# Side-chain swaps in a minibinder against a cyanobacterial REase AHJR-like domain

The target is an REase AHJR-like domain-containing protein from Cyanobacteriota. Its site is an exposed β-strand flanked by helices and followed by a loop. The binder has 64 residues. All structures and binding effects described here are computed, not measured.

Target sequence: MSYHKHQSLLEHRRVLTLAREYRSEGYDVTVYPDAKELPEPLSKCPVDLVARGEDSVIAVEVRTRESLTLKGLEDLRRIAETVKHIPGWVFELVVTNPRKPRNVGSTDV

Starting binder: RRVLSIEELRGLHPFPDGGGNPDTLYVSFSGFDEDDEEEVARLVRFLRRAFAASGFSLLFRLRR

Folding the sequences together gives this model.
């Protein structure tokens, strides 16, 4: 049961885009890792993706600007503090703006 | 502390220390551009305040 995951299609697409970007940079990426694919301290802290590099592992959470509430921040602090204590891991927060218009450079045919 | 401009945020490389620092919270803005400079500035100030007591240093960057 995924209690915390009300994820819009736009947020999901952003996670997949990030996975592609990290893979193009040489990272080994797991999208929506299972608990057993995470270090035990993170087994109860679902993250959107994990990017494994040569020097470090990046745990990534994607949030919209509208979901950065006080409650959402409490969750993020807990995840960041957990990751801080895992050797070789770092935490990245990606804030996305799904409301940005796509009219820039528009050509009507 | 002062808020970085969009131009300064674009100049930062992802993980410039080659793998990150465990005391650093890395924050990336995605889908924001020059029209959003004030909103990004507000978000930076908000996140700095929200994490002020946590012991994390925040490093901000802009993604395309």

The binder's first strand pairs with the target's Phe91–Asn97 stretch, while its second helix lies near the target's Leu73 and Arg77. Each mutant is built on, and compared with, the best design so far. Its swaps are made together, so their individual roles can only be inferred.

## Gly19Ala, Leu25Pro, Phe51Met, Arg61His

This mutant is predicted to bind much more weakly than the starting design. Pro25 and Met51 keep their contacts with the target's Phe91 and Arg77, respectively, but His61 cannot sustain the salt bridge to its Glu92. The binder's Ala50 also loses a backbone hydrogen bond to that arginine. Proline lacks an amide hydrogen and may distort the pairing strand.

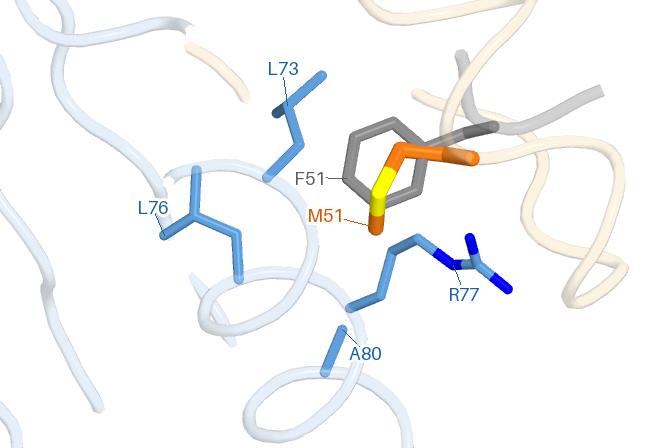
Phe51Met near the target's Leu73, Leu76, Arg77 and Ala80, with the old side chain gray, the new one orange and target residues blue. These views use one predicted model apiece and draw its polar contacts as dashes; some don't hold up in repeat predictions, and the text doesn't count them.

## Pro22Ala, Tyr26Ile, Phe51Arg, Phe56Leu

By the model, binding is far less likely. Ile26 preserves the backbone pairing but no longer covers the target's Val90. Arg51 loses contact with the target's Arg77, perhaps through charge repulsion, and Leu56 only grazes the helix on which phenylalanine rested.

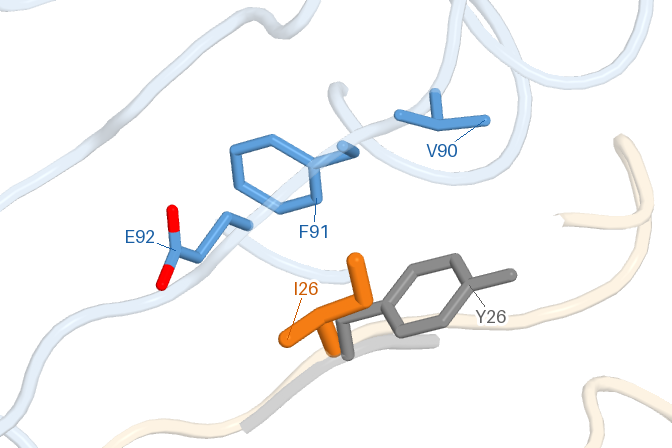
Tyr26Ile beside the target's Val90, Phe91 and Glu92.

## Asn21Thr, Asp23Lys, Tyr26Asn, Arg61Ser

Predicted binding weakens. Lys23 reverses the charge that paired with the target's Lys84, and Ser61 gives up the salt bridge to its Glu92. Asn26 loses both the contact with the target's Val90 and the backbone bond to its Phe91, suggesting a looser end to the shared sheet.

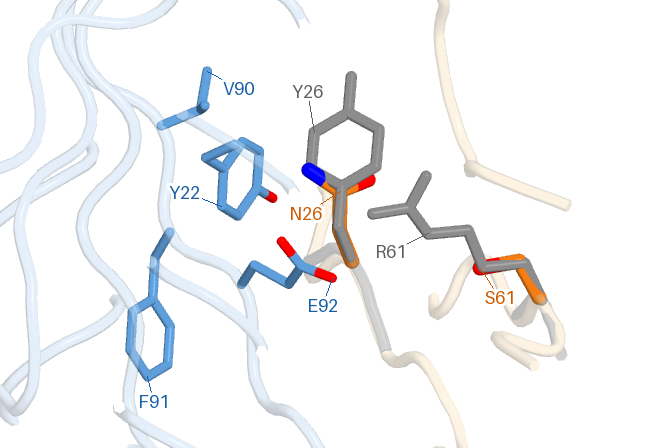
Tyr26Asn and Arg61Ser with the target's Tyr22, Val90, Phe91 and Glu92.

## Gly20Ala, Ala50Ser, Phe51Leu, Phe56His

The model rates this mutant less likely to bind. Ser50 and Leu51 retain their predecessors' contacts, and Ala20 gains one with the target's Val90. His56 no longer lies against the target's Glu81 but hydrogen-bonds to the backbone of its Ala80. These modest changes do not clearly explain the decline.

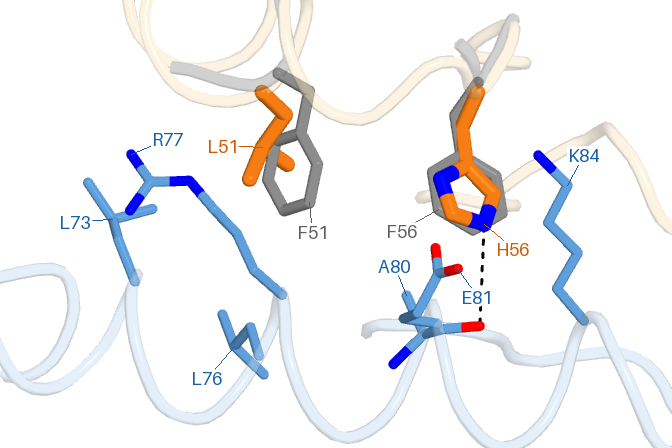
Phe56His and Phe51Leu along the target's helix from Leu73 to Lys84.

## Asp23Tyr, Phe32Tyr, Asp36Gln, Ser54Lys

These swaps lead to weaker predicted binding. Tyr23 and Gln36 exchange salt bridges to the target's Lys84 and Lys100 for neutral contacts. Tyr32 loses touch with the target's Val95, while Lys54 settles against its like-charged Arg77. The binder becomes more positive opposite a basic surface, a plausible cost.

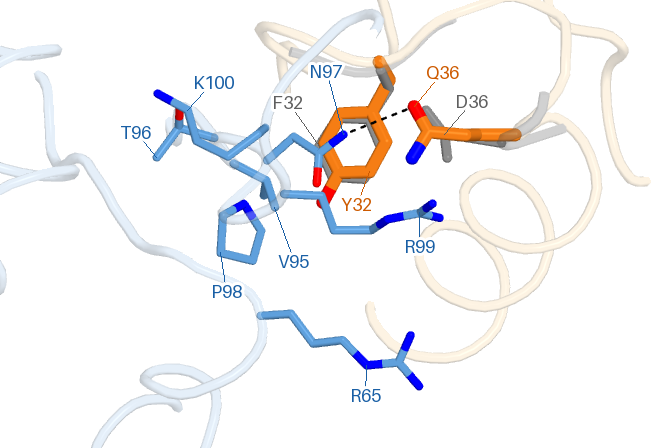
Phe32Tyr and Asp36Gln near the target's Arg65 and its Val95–Lys100 segment.

## Leu25Arg, Glu39Lys, Ala50Ile, Phe51Leu

Here the model makes binding much less likely. Lys39 turns a salt bridge with the target's Arg65 into an encounter between like charges, and Arg25 leaves the target's Phe91 for its Ala80. The bulkier Ile50 still meets the target's Leu73, but neither it nor Leu51 engages the target's Arg77. The binder's Asp23 also loses its salt bridge.

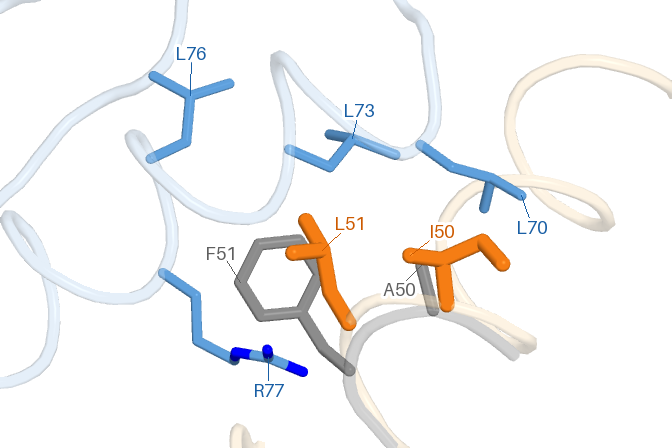
Ala50Ile and Phe51Leu facing the target's Leu70, Leu73, Leu76 and Arg77.

## Gly18Asp, Tyr26Met, Arg61Leu, Arg63Glu

The mutant is predicted to bind more weakly. The binder's Arg63 lay across the target's Leu18 and Tyr22 and bridged to its Glu21 and Glu92; glutamate instead brings negative charge to this acidic patch. Leu61 forfeits its own bridge to the target's Glu92, and Met26 loses the contacts with its Val90 and Phe91.

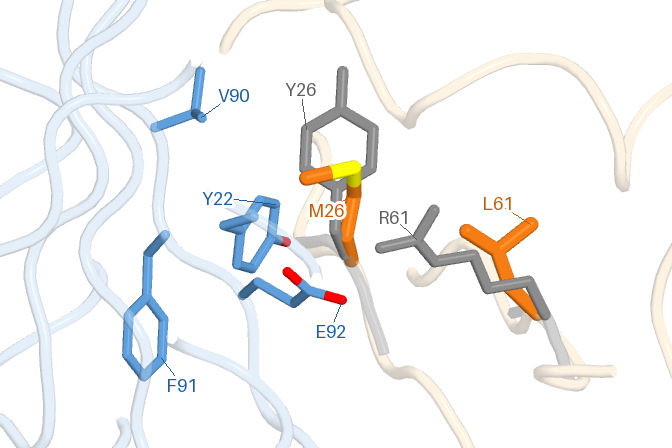
Tyr26Met and Arg61Leu near the target's Tyr22, Val90, Phe91 and Glu92.

## Gly18His, Leu25Ser, Val27Met, Asp35Gln

Binding is less likely by the model, although His18 reaches the target's Val90 and Gln35 hydrogen-bonds to its Lys100. Met27 keeps valine's contact with the target's Leu93. The small, polar Ser25 only brushes the target's Phe91, and that lost hydrophobic cover may outweigh the gains.

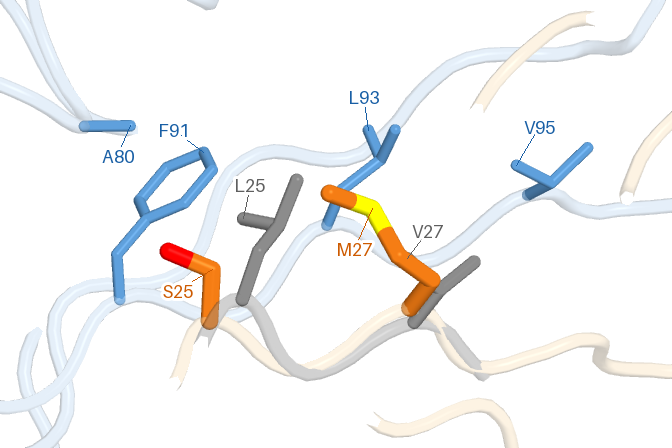
Leu25Ser and Val27Met with the target's Ala80, Phe91, Leu93 and Val95.

## Ser30Trp, Phe32His, Glu39Lys, Phe51Ser

Predicted binding falls sharply. Trp30 spreads over the target's Arg14, Thr17, Leu18 and Val94 but loses the backbone bond to its Asn97, as though the ring pries the strands apart. His32 and Ser51 lose the target contacts that the phenylalanines made, and Lys39 again confronts the target's Arg65.

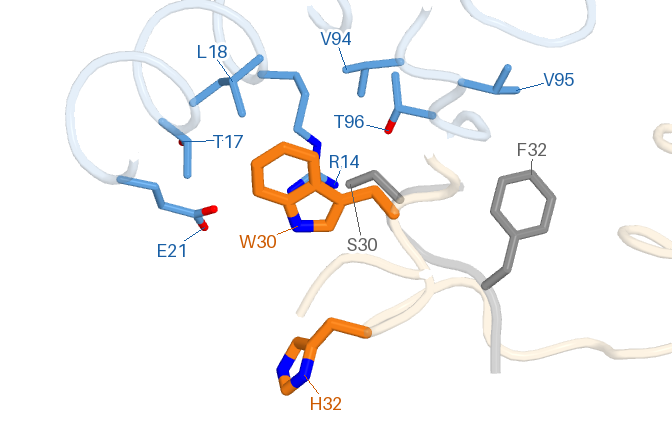
Ser30Trp and Phe32His near the target's Arg14, Thr17, Leu18 and Val94–Thr96.

## Gly20Tyr, Leu25Tyr, Ala50Gly, Phe51Ile

This combination is predicted to bind more weakly. Tyr20 covers the target's Ile58 and Val90, while the binder's Phe15 and Tyr26 lose their respective contacts with them. Tyr25 extends beyond the target's Phe91 to its Ala80 and Leu93. Gly50 and Ile51, however, release the target's Arg77, and glycine may also destabilize the binder's helix.

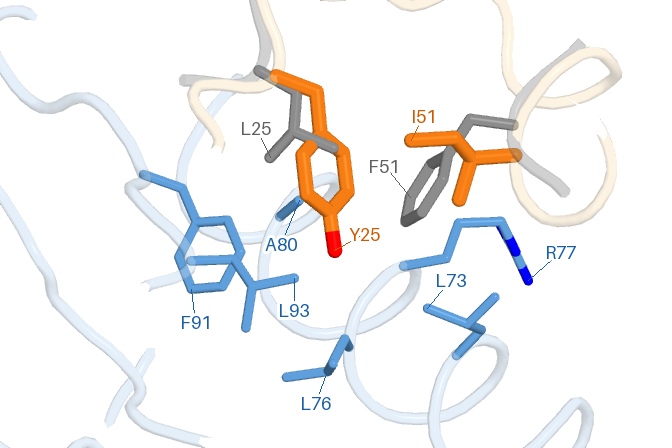
Leu25Tyr and Phe51Ile with the target's Leu73, Leu76, Arg77, Ala80, Phe91 and Leu93.

## Gly20Pro, Leu25Val, Ser30Ala, Phe32Tyr

This mutant is predicted to bind more tightly and replaces the starting design as the best design so far. Pro20 rests on the target's Ser56 and Val90 and may stiffen the binder's loop. Val25, well suited to a strand, retains the contact with the target's Phe91. Ala30 gives up a hydrogen bond to the target's Arg14 but still touches it, adds a contact with its Thr96 and preserves the backbone pairing. Tyr32 keeps phenylalanine's contacts; it also appeared in a weaker mutant, so its contribution is uncertain.

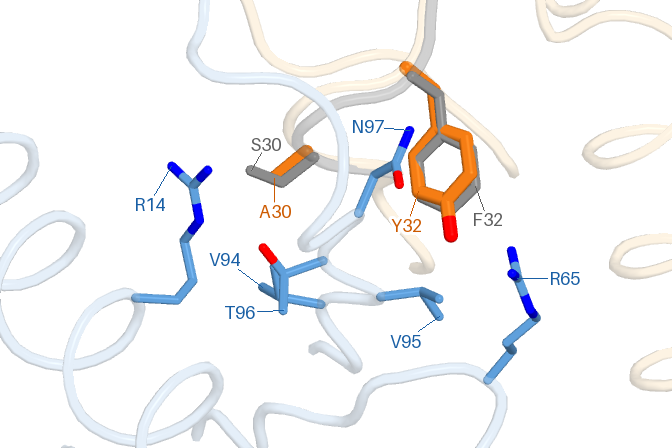
Ser30Ala and Phe32Tyr near the target's Arg14, Arg65 and Val94–Asn97.

## Tyr32His, Asp36Gln, Phe46Trp, Leu47Ala

Against the updated design, binding is far less likely by the model. His32 withdraws from the target's Val95 and Thr96, and Gln36 loses the salt bridge to its Lys100. Trp46 adds a contact with the target's Leu68, but Ala47 and the binder's Val27 both lose its Leu93, probably leaving the hydrophobic center underfilled.

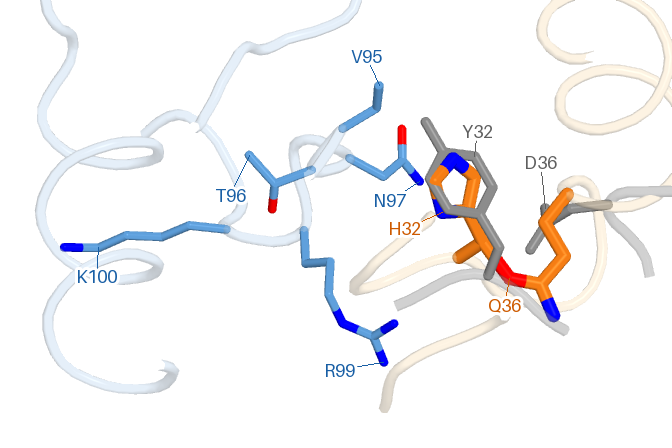
Tyr32His and Asp36Gln beside the target's Val95, Thr96, Asn97, Arg99 and Lys100.

## Pro14Gly, Ser28Ala, Val44Ile, Leu58Val

The model makes this mutant more likely to bind, and all its swaps are carried forward. Ala28 drops a hydrogen bond to the target's Glu92 while keeping the backbone pairing, and Gly14 loses contact with its Ile58. The binder's Ile44 and Val58 have no lasting target contact. Its Asp36 now engages the target's Asn97 and Arg99. The swapped residues' own contacts do not explain the gain, which may reflect a shift in the binder's internal packing.

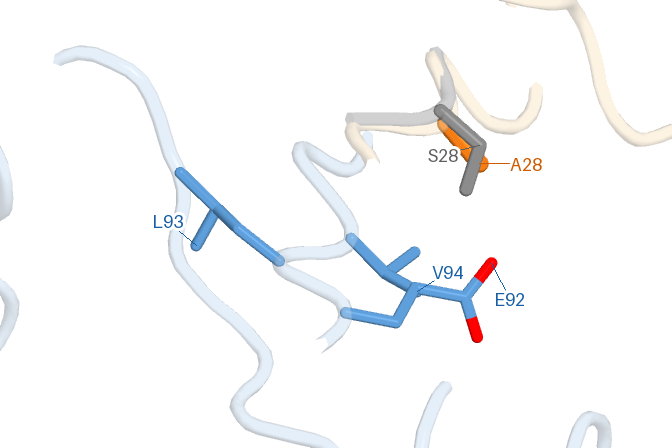
Ser28Ala opposite the target's Glu92, Leu93 and Val94.

## Asp23Tyr, Val27Ile, Ala30Leu, Phe56Lys

Relative to that design, predicted binding is much weaker. Tyr23 removes the salt bridge to the target's Lys84, and Lys56 puts a positive charge beside that lysine in place of a close-fitting ring. Ile27 and Leu30 retain their contacts, and the leucine adds one with the target's Val94. The binder's Leu47 loses the target's Leu93, possibly through crowding.

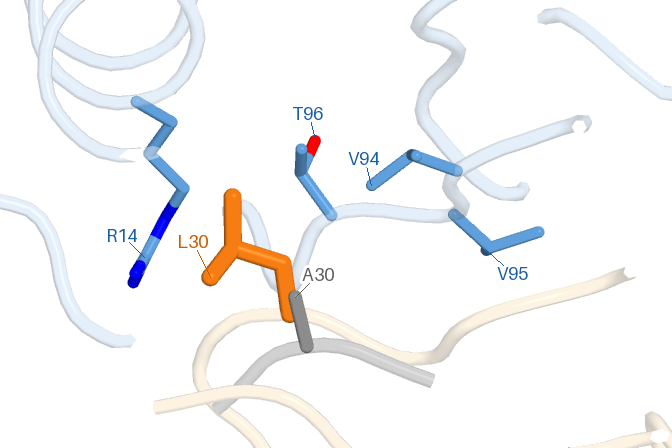
Ala30Leu among the target's Arg14, Val94, Val95 and Thr96.

## Pro22Glu, Phe46Val, Arg61Phe, Arg63Asn

This mutant is less likely to bind, by the model. Phe61 and Asn63 abandon the arginines' salt bridges to the target's acidic patch, and Val46 hardly reaches its Leu73. Glu22 forms no bridge to the target's Lys84 despite the complementary charge.

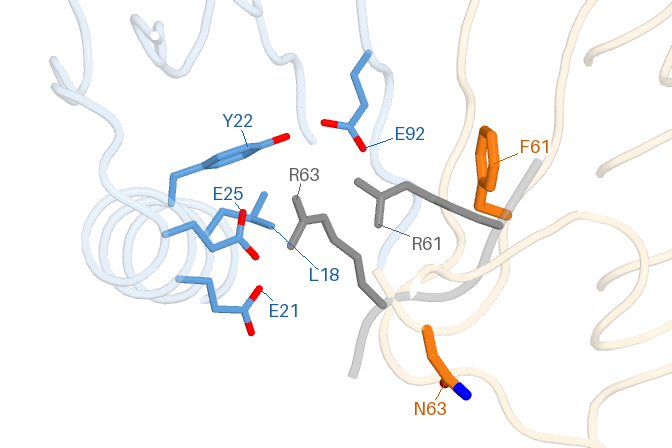
Arg63Asn and Arg61Phe facing the target's Leu18, Glu21, Tyr22, Glu25 and Glu92.

## Val25Phe, Ala30Gln, Asp36Ala, Phe46Pro

The model predicts far weaker binding. Phe25 broadens its contacts and Gln30 hydrogen-bonds to the target's Thr96, though it leaves the target's Arg14. Ala36 loses the bonds to the target's Asn97 and Arg99. Pro46 scarcely meets the target's Leu73 and may kink the binder's helix, where Leu47 loses hold of the target's Leu93.

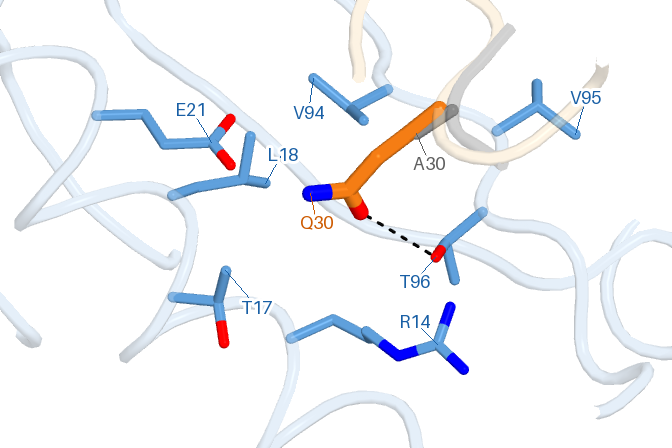
Ala30Gln near the target's Arg14, Thr17, Leu18, Glu21 and Val94–Thr96.

## Phe15Leu, Ala28Arg, Leu43Gly, Arg64Ala

Binding becomes much less likely in the model. Arg28 forms salt bridges to the target's Glu21 and Glu92, but the binder's Arg63 loses its Leu18 contact and Tyr22 hydrogen bond on the target, suggesting competition for space. Leu15 leaves the target's Ile58 and Val90, Ala64 loses a backbone bond to its Arg14, and Gly43 may loosen the binder's helix.

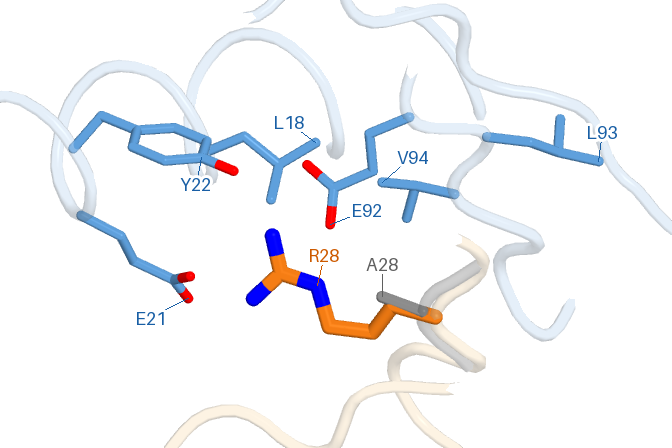
Ala28Arg with the target's Leu18, Glu21, Tyr22 and Glu92–Val94.

## The resulting design

The best design overall carries Pro14Gly, Gly20Pro, Leu25Val, Ser28Ala, Ser30Ala, Phe32Tyr, Val44Ile and Leu58Val. By the model, it is far more likely to bind than the start, and its interface is predicted with confidence.

Final binder: RRVLSIEELRGLHGFPDGGPNPDTVYVAFAGYDEDDEEEVARLIRFLRRAFAASGFSVLFRLRR

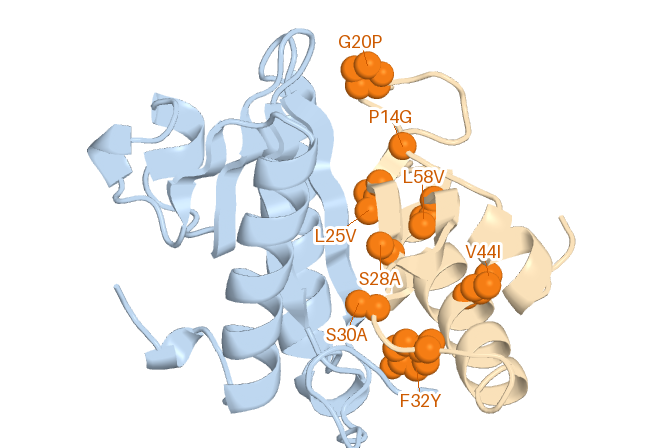
The final complex, with the target pale blue, the binder pale orange and side chains that differ from the start as orange spheres.

## What the target wants from a binder

The predictions favor a binder strand that pairs with the target's Phe91, Leu93, Val95 and Asn97. Along it they favor valine at binder positions 25 and 27, tyrosine at 26, alanine at 28 and 30, and phenylalanine or tyrosine at 32. The binder's Phe15 and Pro20 cover the target's Val90, while its Phe46, Leu47, Ala50, Phe51 and Phe56 supply hydrophobic contact with the target's Leu93 and its Leu73–Lys84 helix.

The favored charges are complementary: acids at binder positions 23, 36 and 39 face the target's Lys84, Arg99 and Arg65, and arginines at 61 and 63 face its acidic patch around Glu92. The predictions disfavor mutants that reverse these charges, put bulk at 28 or 30, replace the phenylalanines of the second helix, or introduce proline or glycine into that helix. Added contacts alone do not ensure tighter predicted binding.